A nanobody against a Lactobacillales NAD-dependent epimerase/dehydratase domain-containing protein

The surface that the nanobody covered on this epimerase/dehydratase domain-containing protein was built from strands, helices and loops, with aliphatic side chains lying among hydroxyl groups and charges. All structures and outcomes described here were predicted by a model, and none was measured.

Target sequence: MGGTGYIGQGILSVLMQNKSQYELISLSRSGAKNHLNLVESVTYLAVDLTEPGDWQTVIDSSDLVIDCVGIFLPSKKKNTSYEKNSIAPAKTVIDELAVKTKQTKFIFIAANNAPWILNDYMKAKEEVIAYGVKKLDNRFVAVYPGMVYDRQRLFNFIPGIILHVAINGLHLNFLKKYRPIKRQTFNQEILRIINNQPSDLTNKIS

Starting nanobody: EVQLVESGGGLVQAGGSLRLSCVASGITFGDGLNAWYRQPPGNERDWVATILKGAIFYADSVKGRFTVSRDNAKNTLYLQMNSLEPEDTATYYCWDLRNKIWGQGTLVTVSS

The two are predicted to dock like this:
Amino acid sequence: MGGTGYIGQGILSVLMQNKSQYELISLSRSGAKNHLNLVESVTYLAVDLTEPGDWQTVIDSSDLVIDCVGIFLPSKKKNTSYEKNSIAPAKTVIDELAVKTKQTKFIFIAANNAPWILNDYMKAKEEVIAYGVKKLDNRFVAVYPGMVYDRQRLFNFIPGIILHVAINGLHLNFLKKYRPIKRQTFNQEILRIINNQPSDLTNKIS
Amino acid sequence: EVQLVESGGGLVQAGGSLRLSCVASGITFGDGLNAWYRQPPGNERDWVATILKGAIFYADSVKGRFTVSRDNAKNTLYLQMNSLEPEDTATYYCWDLRNKIWGQGTLVTVSS
């Protein structure tokens, strides 16, 4: 889910290193439409999760679902909200997996911590986690990154560098809870989780 | 008993055409997700095309040259390959998502 976004593309790129091991299907609202330089060898489906449809055919037969769907901040101009864009999509797929599958795992990209101004963002993540644990039990896996950054997205890269320097150069250890992580490192940790290997990202830090 | 059988592979000159067929037995394709993959000699298996209900998706390397279709009355998936290039040389596999099964493959060799 959300394979065309920043997080999803990173995960797909690392899976492509062993592409014969995976059949890759991305579910998103627009599919490949209006996206440039998408990861190759992926079927990009355009789906509407608010209605029954072809997404159920895919989800019901899947071994693993990775949820990268969500918004950082709602926009009235774009008609976005945490319920519509983060909570409801996740709950809909979790419900389908709970009813139609017995072994399919759901990996949810949560967050470790955020400033108090983003409290509603964190509450949305926590609501999905509580729901996923209830419905899927041990098939639900939460992952707790912080600021995922690289040079290709300056919006995240500059704050990530500042946070790295503040923690390690200036010893502002109270900032470690924001868990800055390079995109490449994050993607390798997701690959470990996919292969049932230990990862620190499955545990929140305070 | 449950199997997918590909056919229609062979040797063809560059610029030529081939039509691959994949017949399912013991299962029904229906409106499900079916795909074509290919494995070039000495390389990893690579995605070619997907059909789901009426929607069809192609890898960039084959767009405009290859066409997927499905005949549910014959329970058969097709891959029409036109303007073949030596780089299209591979074993071609049919795949069914619902049952998670592969065919045995059919070899396509494109000579220059």

Numbering ran sequentially along each chain and followed no antibody scheme. Each step applied swaps to the incumbent, the best design up to that point.

1. With K53R+F57W+R98G introduced, the prediction was for far looser binding. In the binder's CDR2, Phe57 had rested against target Thr43 and Leu45, and Lys53 had grazed target Asp54, while Arg98 in CDR3 had brushed target Ser61. The variant could not be placed reliably, so no contact explained the loss, and the starting design stayed.

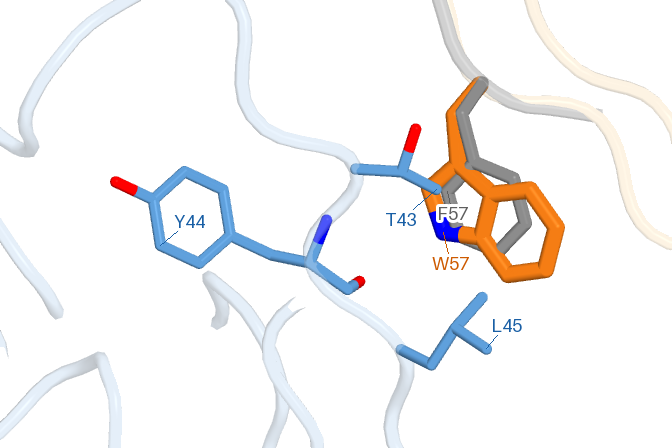
F57W overlaid on the earlier pose, with the old side chain gray, the new one orange and target Thr43, Tyr44 and Leu45 blue. In every panel, a dashed line is a polar contact in that particular model; the text follows the consensus of the predictions, so the two can differ.

2. Following L52D+L97M, the modelled complex showed greatly impaired binding. Binder Leu52 had lain against target Leu45 and Asp54, and Leu97 of CDR3 against target Val58 and Ser61. No dependable arrangement emerged, and the pair was dropped. A carboxylate between a leucine and another acid was plausibly unwelcome, though the methionine may have contributed.

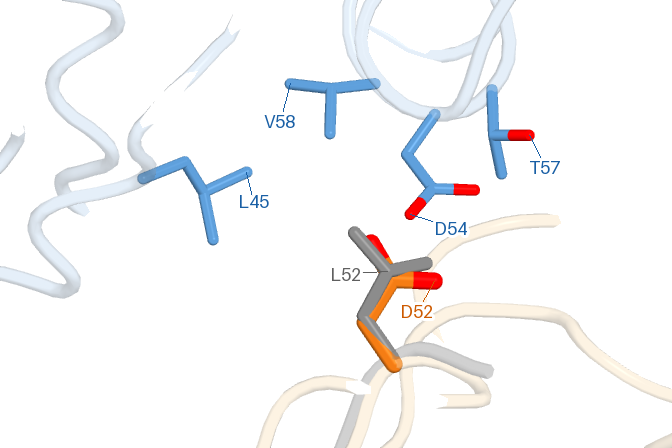
L52D overlaid on the earlier pose, with target Leu45, Asp54, Thr57 and Val58.

3. L33V+L52A was expected to weaken binding severely. Leu33, in the binder's CDR1, had lightly touched target Ile25, Thr57 and Val58. Shortening both leucines probably withdrew nonpolar surface from this aliphatic patch, but the variant's position was too uncertain to confirm it. The incumbent stood.

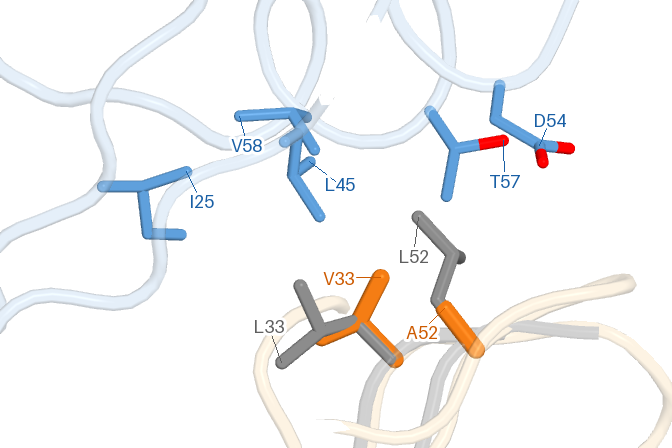
L52A and L33V on the earlier pose, with target Ile25, Leu45, Asp54, Thr57 and Val58.

4. G32Y+L52K+K100H gave a far worse predicted binder. Binder Lys100, in CDR3, had formed a salt bridge with target Asp63 and a hydrogen bond to the backbone of target Ser61, a role ill suited to the shorter, mostly neutral histidine. The other swaps put a charge in place of Leu52 and a ring where Gly32 had skimmed target Thr57. Without a credible complex these effects were inseparable, and all were discarded.

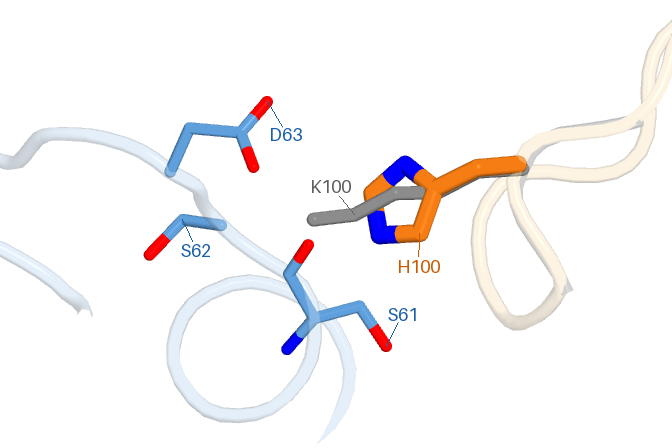
K100H on the earlier pose, with target Ser61, Ser62 and Asp63.

5. Once G54D+F57W was in the sequence, computed affinity was higher, and the variant became the incumbent. Binder Trp57 kept the packing against target Thr43 and Leu45 and added a hydrogen bond to the backbone of target Tyr44, something an indole can offer and a phenyl ring cannot. Binder position 54 had no lasting contact before or after. The tryptophan therefore seemed the likelier contributor, although it was not tested alone and had also been part of the loss in step 1.

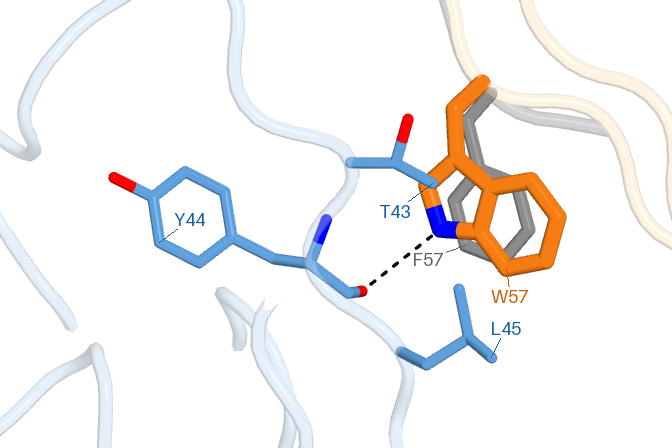
F57W beside target Thr43, Tyr44 and Leu45.

6. Introducing L33D+T50S led to much looser predicted binding. Binder Thr50, in CDR2, had both hydrogen-bonded to and leaned on target Thr43. Serine kept the hydroxyl but lacked the methyl, while aspartate put a charge where Leu33 had grazed target Ile25 and Val58. Either might explain the absence of a settled pose, and neither was kept.

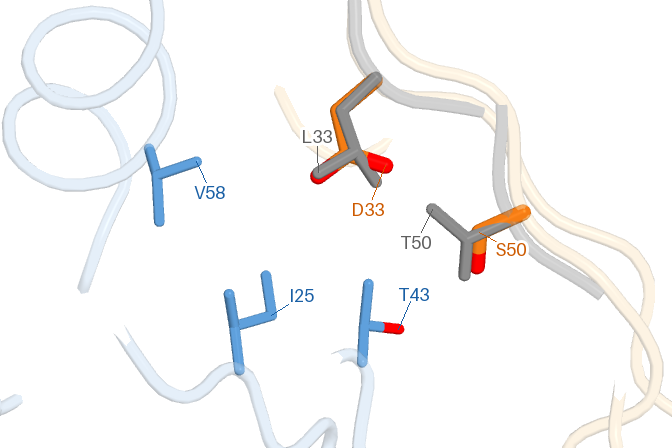
L33D and T50S on the earlier pose, with target Ile25, Thr43 and Val58.

7. After T50Y+W57D+L97K, modelled binding was badly impaired. The swaps replaced both CDR2 side chains that had met target Thr43, and set a charge where binder Leu97 had adjoined target Ser61. Aspartate seemed a poor cover for target Leu45, but no trustworthy structure showed which change mattered. The incumbent remained.

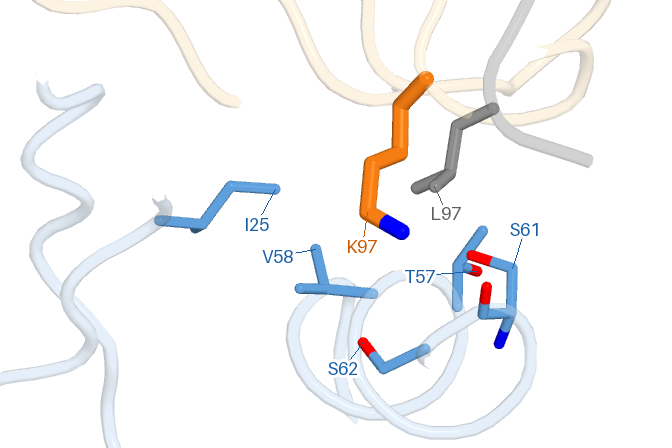
L97K with target Ile25, Thr57, Val58, Ser61 and Ser62.

8. The expectation for T50K+W57I+W95K was stronger binding, and it became the incumbent. Binder Lys50 preserved the hydrogen bond and packing with target Thr43 and, being long and cationic, also formed a salt bridge with target Glu23. Ile57 still covered target Thr43 and Leu45 but gave up the backbone hydrogen bond. In CDR3, Lys95 only brushed target Glu23, against which Trp95 had rested, and framework Tyr37 now lay against that glutamate and hydrogen-bonded to it. Elsewhere in the framework, Trp47 traded packing against target Ser41 for a hydrogen bond to its backbone, and Glu44 lost its hydrogen bonds to target Ser20. Better pairing of the target glutamate plausibly outweighed the losses, though no single swap could be credited.

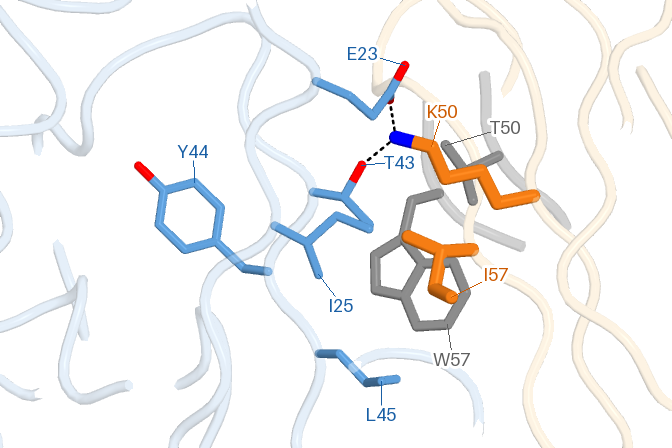
W57I and T50K with target Glu23, Ile25, Thr43, Tyr44 and Leu45.

9. K50T+L52F+R98S made a much worse binder in the prediction and was set aside. Threonine could not keep the salt bridge to target Glu23. Binder Leu52 by then nestled among target Leu45, Asp54, Thr57 and Val58, where a rigid ring may have fitted poorly, whereas Arg98 had made only glancing contact. The new geometry was unresolved.

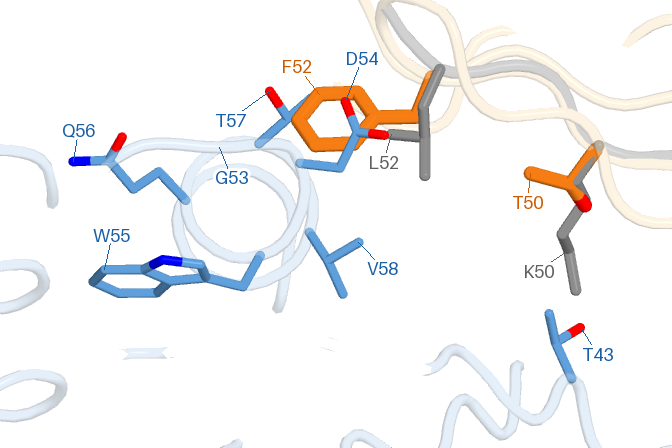
L52F and K50T on the earlier pose, with target residues including Thr43, Asp54, Thr57 and Val58.

10. With L33P+K95W in place, predicted affinity was far lower, and the incumbent held. Binder Pro33 sat against target Thr57, Trp95 hydrogen-bonded to target Glu23, and Leu97 regained target Ser61. However, binder Leu52 lost its packing with target Thr57 and Val58, as did Tyr37 with target Glu23. The new contacts apparently did not repay the disturbance to their neighbours.

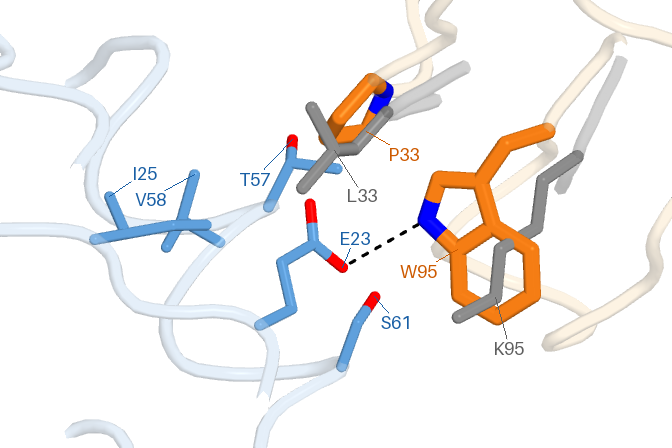
L33P and K95W with target Glu23, Ile25, Thr57, Val58 and Ser61.

11. When K50T+L97N was introduced, computed binding became far looser. Binder Lys50 and Leu97 had both engaged target Glu23, one by charge and the other by packing. Altering both may have left that glutamate poorly partnered, although the variant had no reliable placement. It was not carried forward.

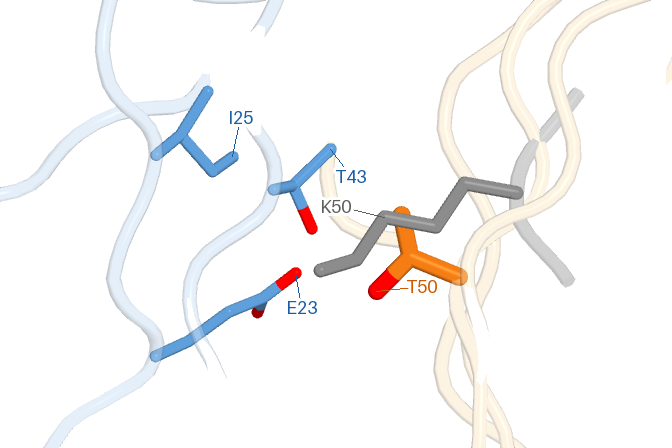
K50T with target Glu23, Ile25 and Thr43.

12. Following K50T+R98P, the complex showed severely impaired binding in the model. The salt-bridging lysine was again absent, and no convincing pose appeared. Binder Arg98 had scarcely reached target Ser61, yet proline could have distorted CDR3, so the lysine's part remained an inference. The incumbent was retained.

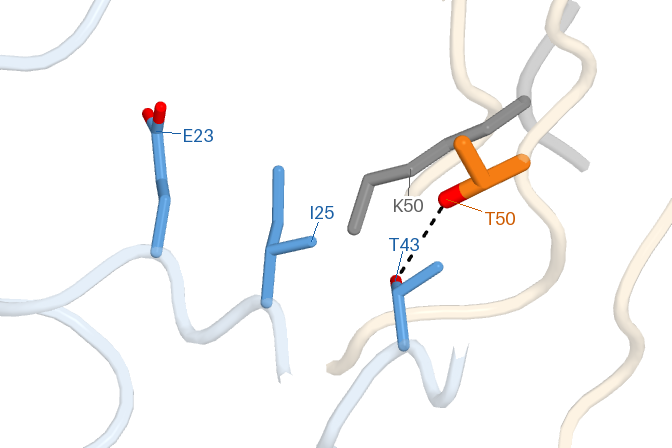
K50T near target Glu23, Ile25 and Thr43.

13. L33F+L52V was predicted to weaken binding greatly and was dropped. Both binder leucines had faced target Thr57 and Val58, Leu52 the more closely. Enlarging one while shortening the other left no well-defined complex, suggesting that this patch required shape as well as hydrophobicity.

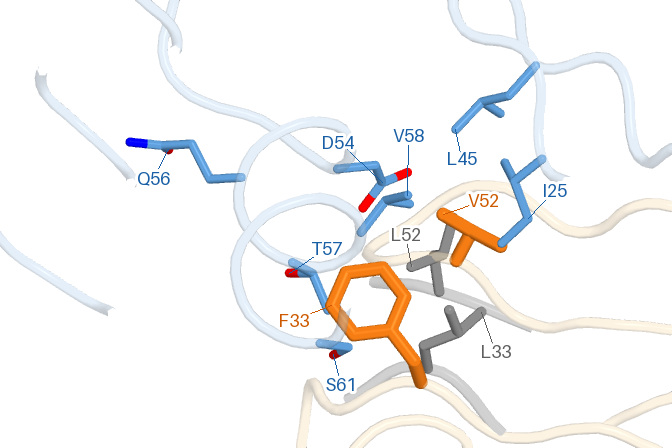
L52V and L33F on the earlier pose, with target residues including Ile25, Leu45, Thr57 and Val58.

14. R98Y+K100N yielded a far worse modelled binder. Both swaps removed positive charge from CDR3, including the lysine paired with target Asp63. Loss of that salt bridge was a reasonable explanation, consistent with step 4, but the pose was uncertain and the tyrosine could not be excluded. Neither swap survived.

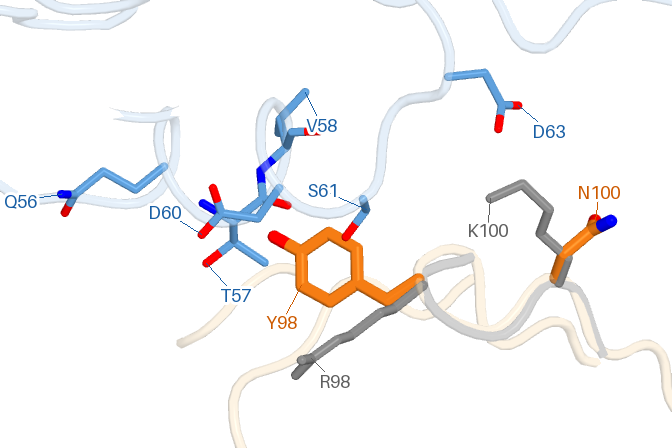
R98Y and K100N on the earlier pose, with target residues including Asp60, Ser61 and Asp63.

15. Once G32T+I57V was present, expected affinity was lower. Binder Thr32 merely skimmed target Thr57, as glycine had. Val57 still met target Thr43 but, one carbon smaller, no longer reached target Leu45. That was the likeliest cost, even though binder Trp47 recovered its packing against target Ser41. The incumbent stayed.

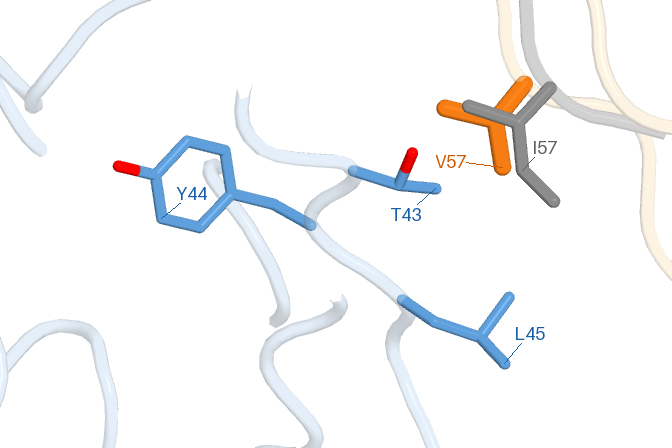
I57V beside target Thr43, Tyr44 and Leu45.

16. Introducing D31E+A55V gave far looser predicted binding, and the pair was discarded. Binder Asp31 had only grazed target Thr57, while the backbone of Ala55 had hydrogen-bonded to target Asp54. A branched valine might have disturbed that stretch of CDR2, but with no secure pose the cause remained open.

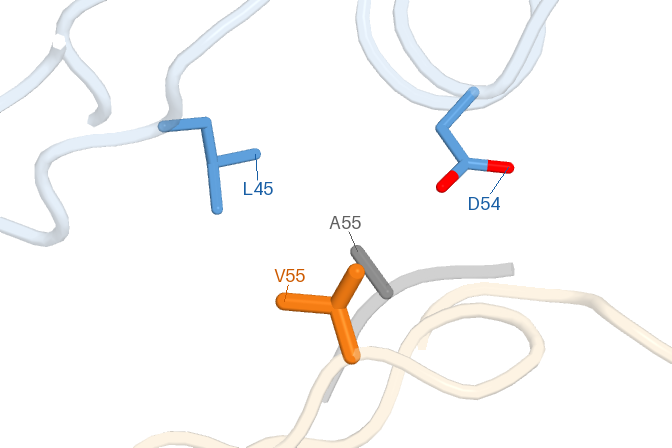
A55V on the earlier pose, with target Leu45 and Asp54.

The best design overall came from step 8 and differed from the start by T50K+G54D+F57I+W95K. It was predicted to bind far better than the start, with moderate confidence in the modelled interface.

Final nanobody: EVQLVESGGGLVQAGGSLRLSCVASGITFGDGLNAWYRQPPGNERDWVAKILKDAIIYADSVKGRFTVSRDNAKNTLYLQMNSLEPEDTATYYCKDLRNKIWGQGTLVTVSS

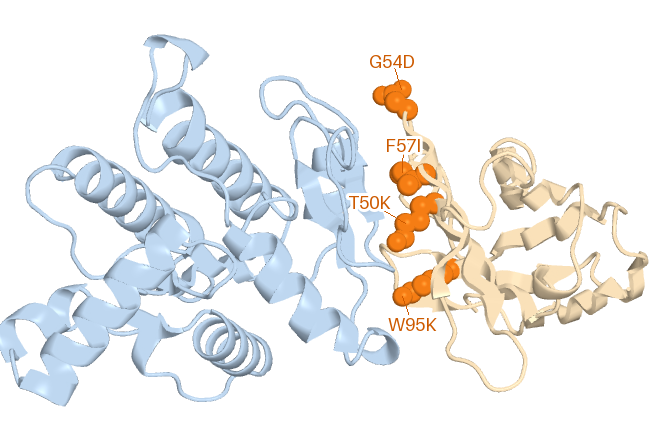
The whole final complex, with the target pale blue, the binder pale orange and side chains differing from the start as orange spheres.

The predictions favored complementary charges around a closely fitted aliphatic patch. Binder Lys50 and Tyr37 partnered target Glu23, with Leu97 packed alongside. Binder Lys100 paired with target Asp63, and framework Asp46 with target Lys19. The nonpolar contact was best served by leucine at binder position 52, a side chain at 57 large enough to reach target Leu45, and Trp47 over target Val42 and Thr43. The backbone of binder residues 53 to 55 hydrogen-bonded to target Asp54, despite the nearby like charge of the binder's own Asp54. The predictions disfavored designs that removed Lys50 or Lys100, replaced Leu33 or Leu52, or put valine at 55 or 57, although each of these swaps was seen only in company with others.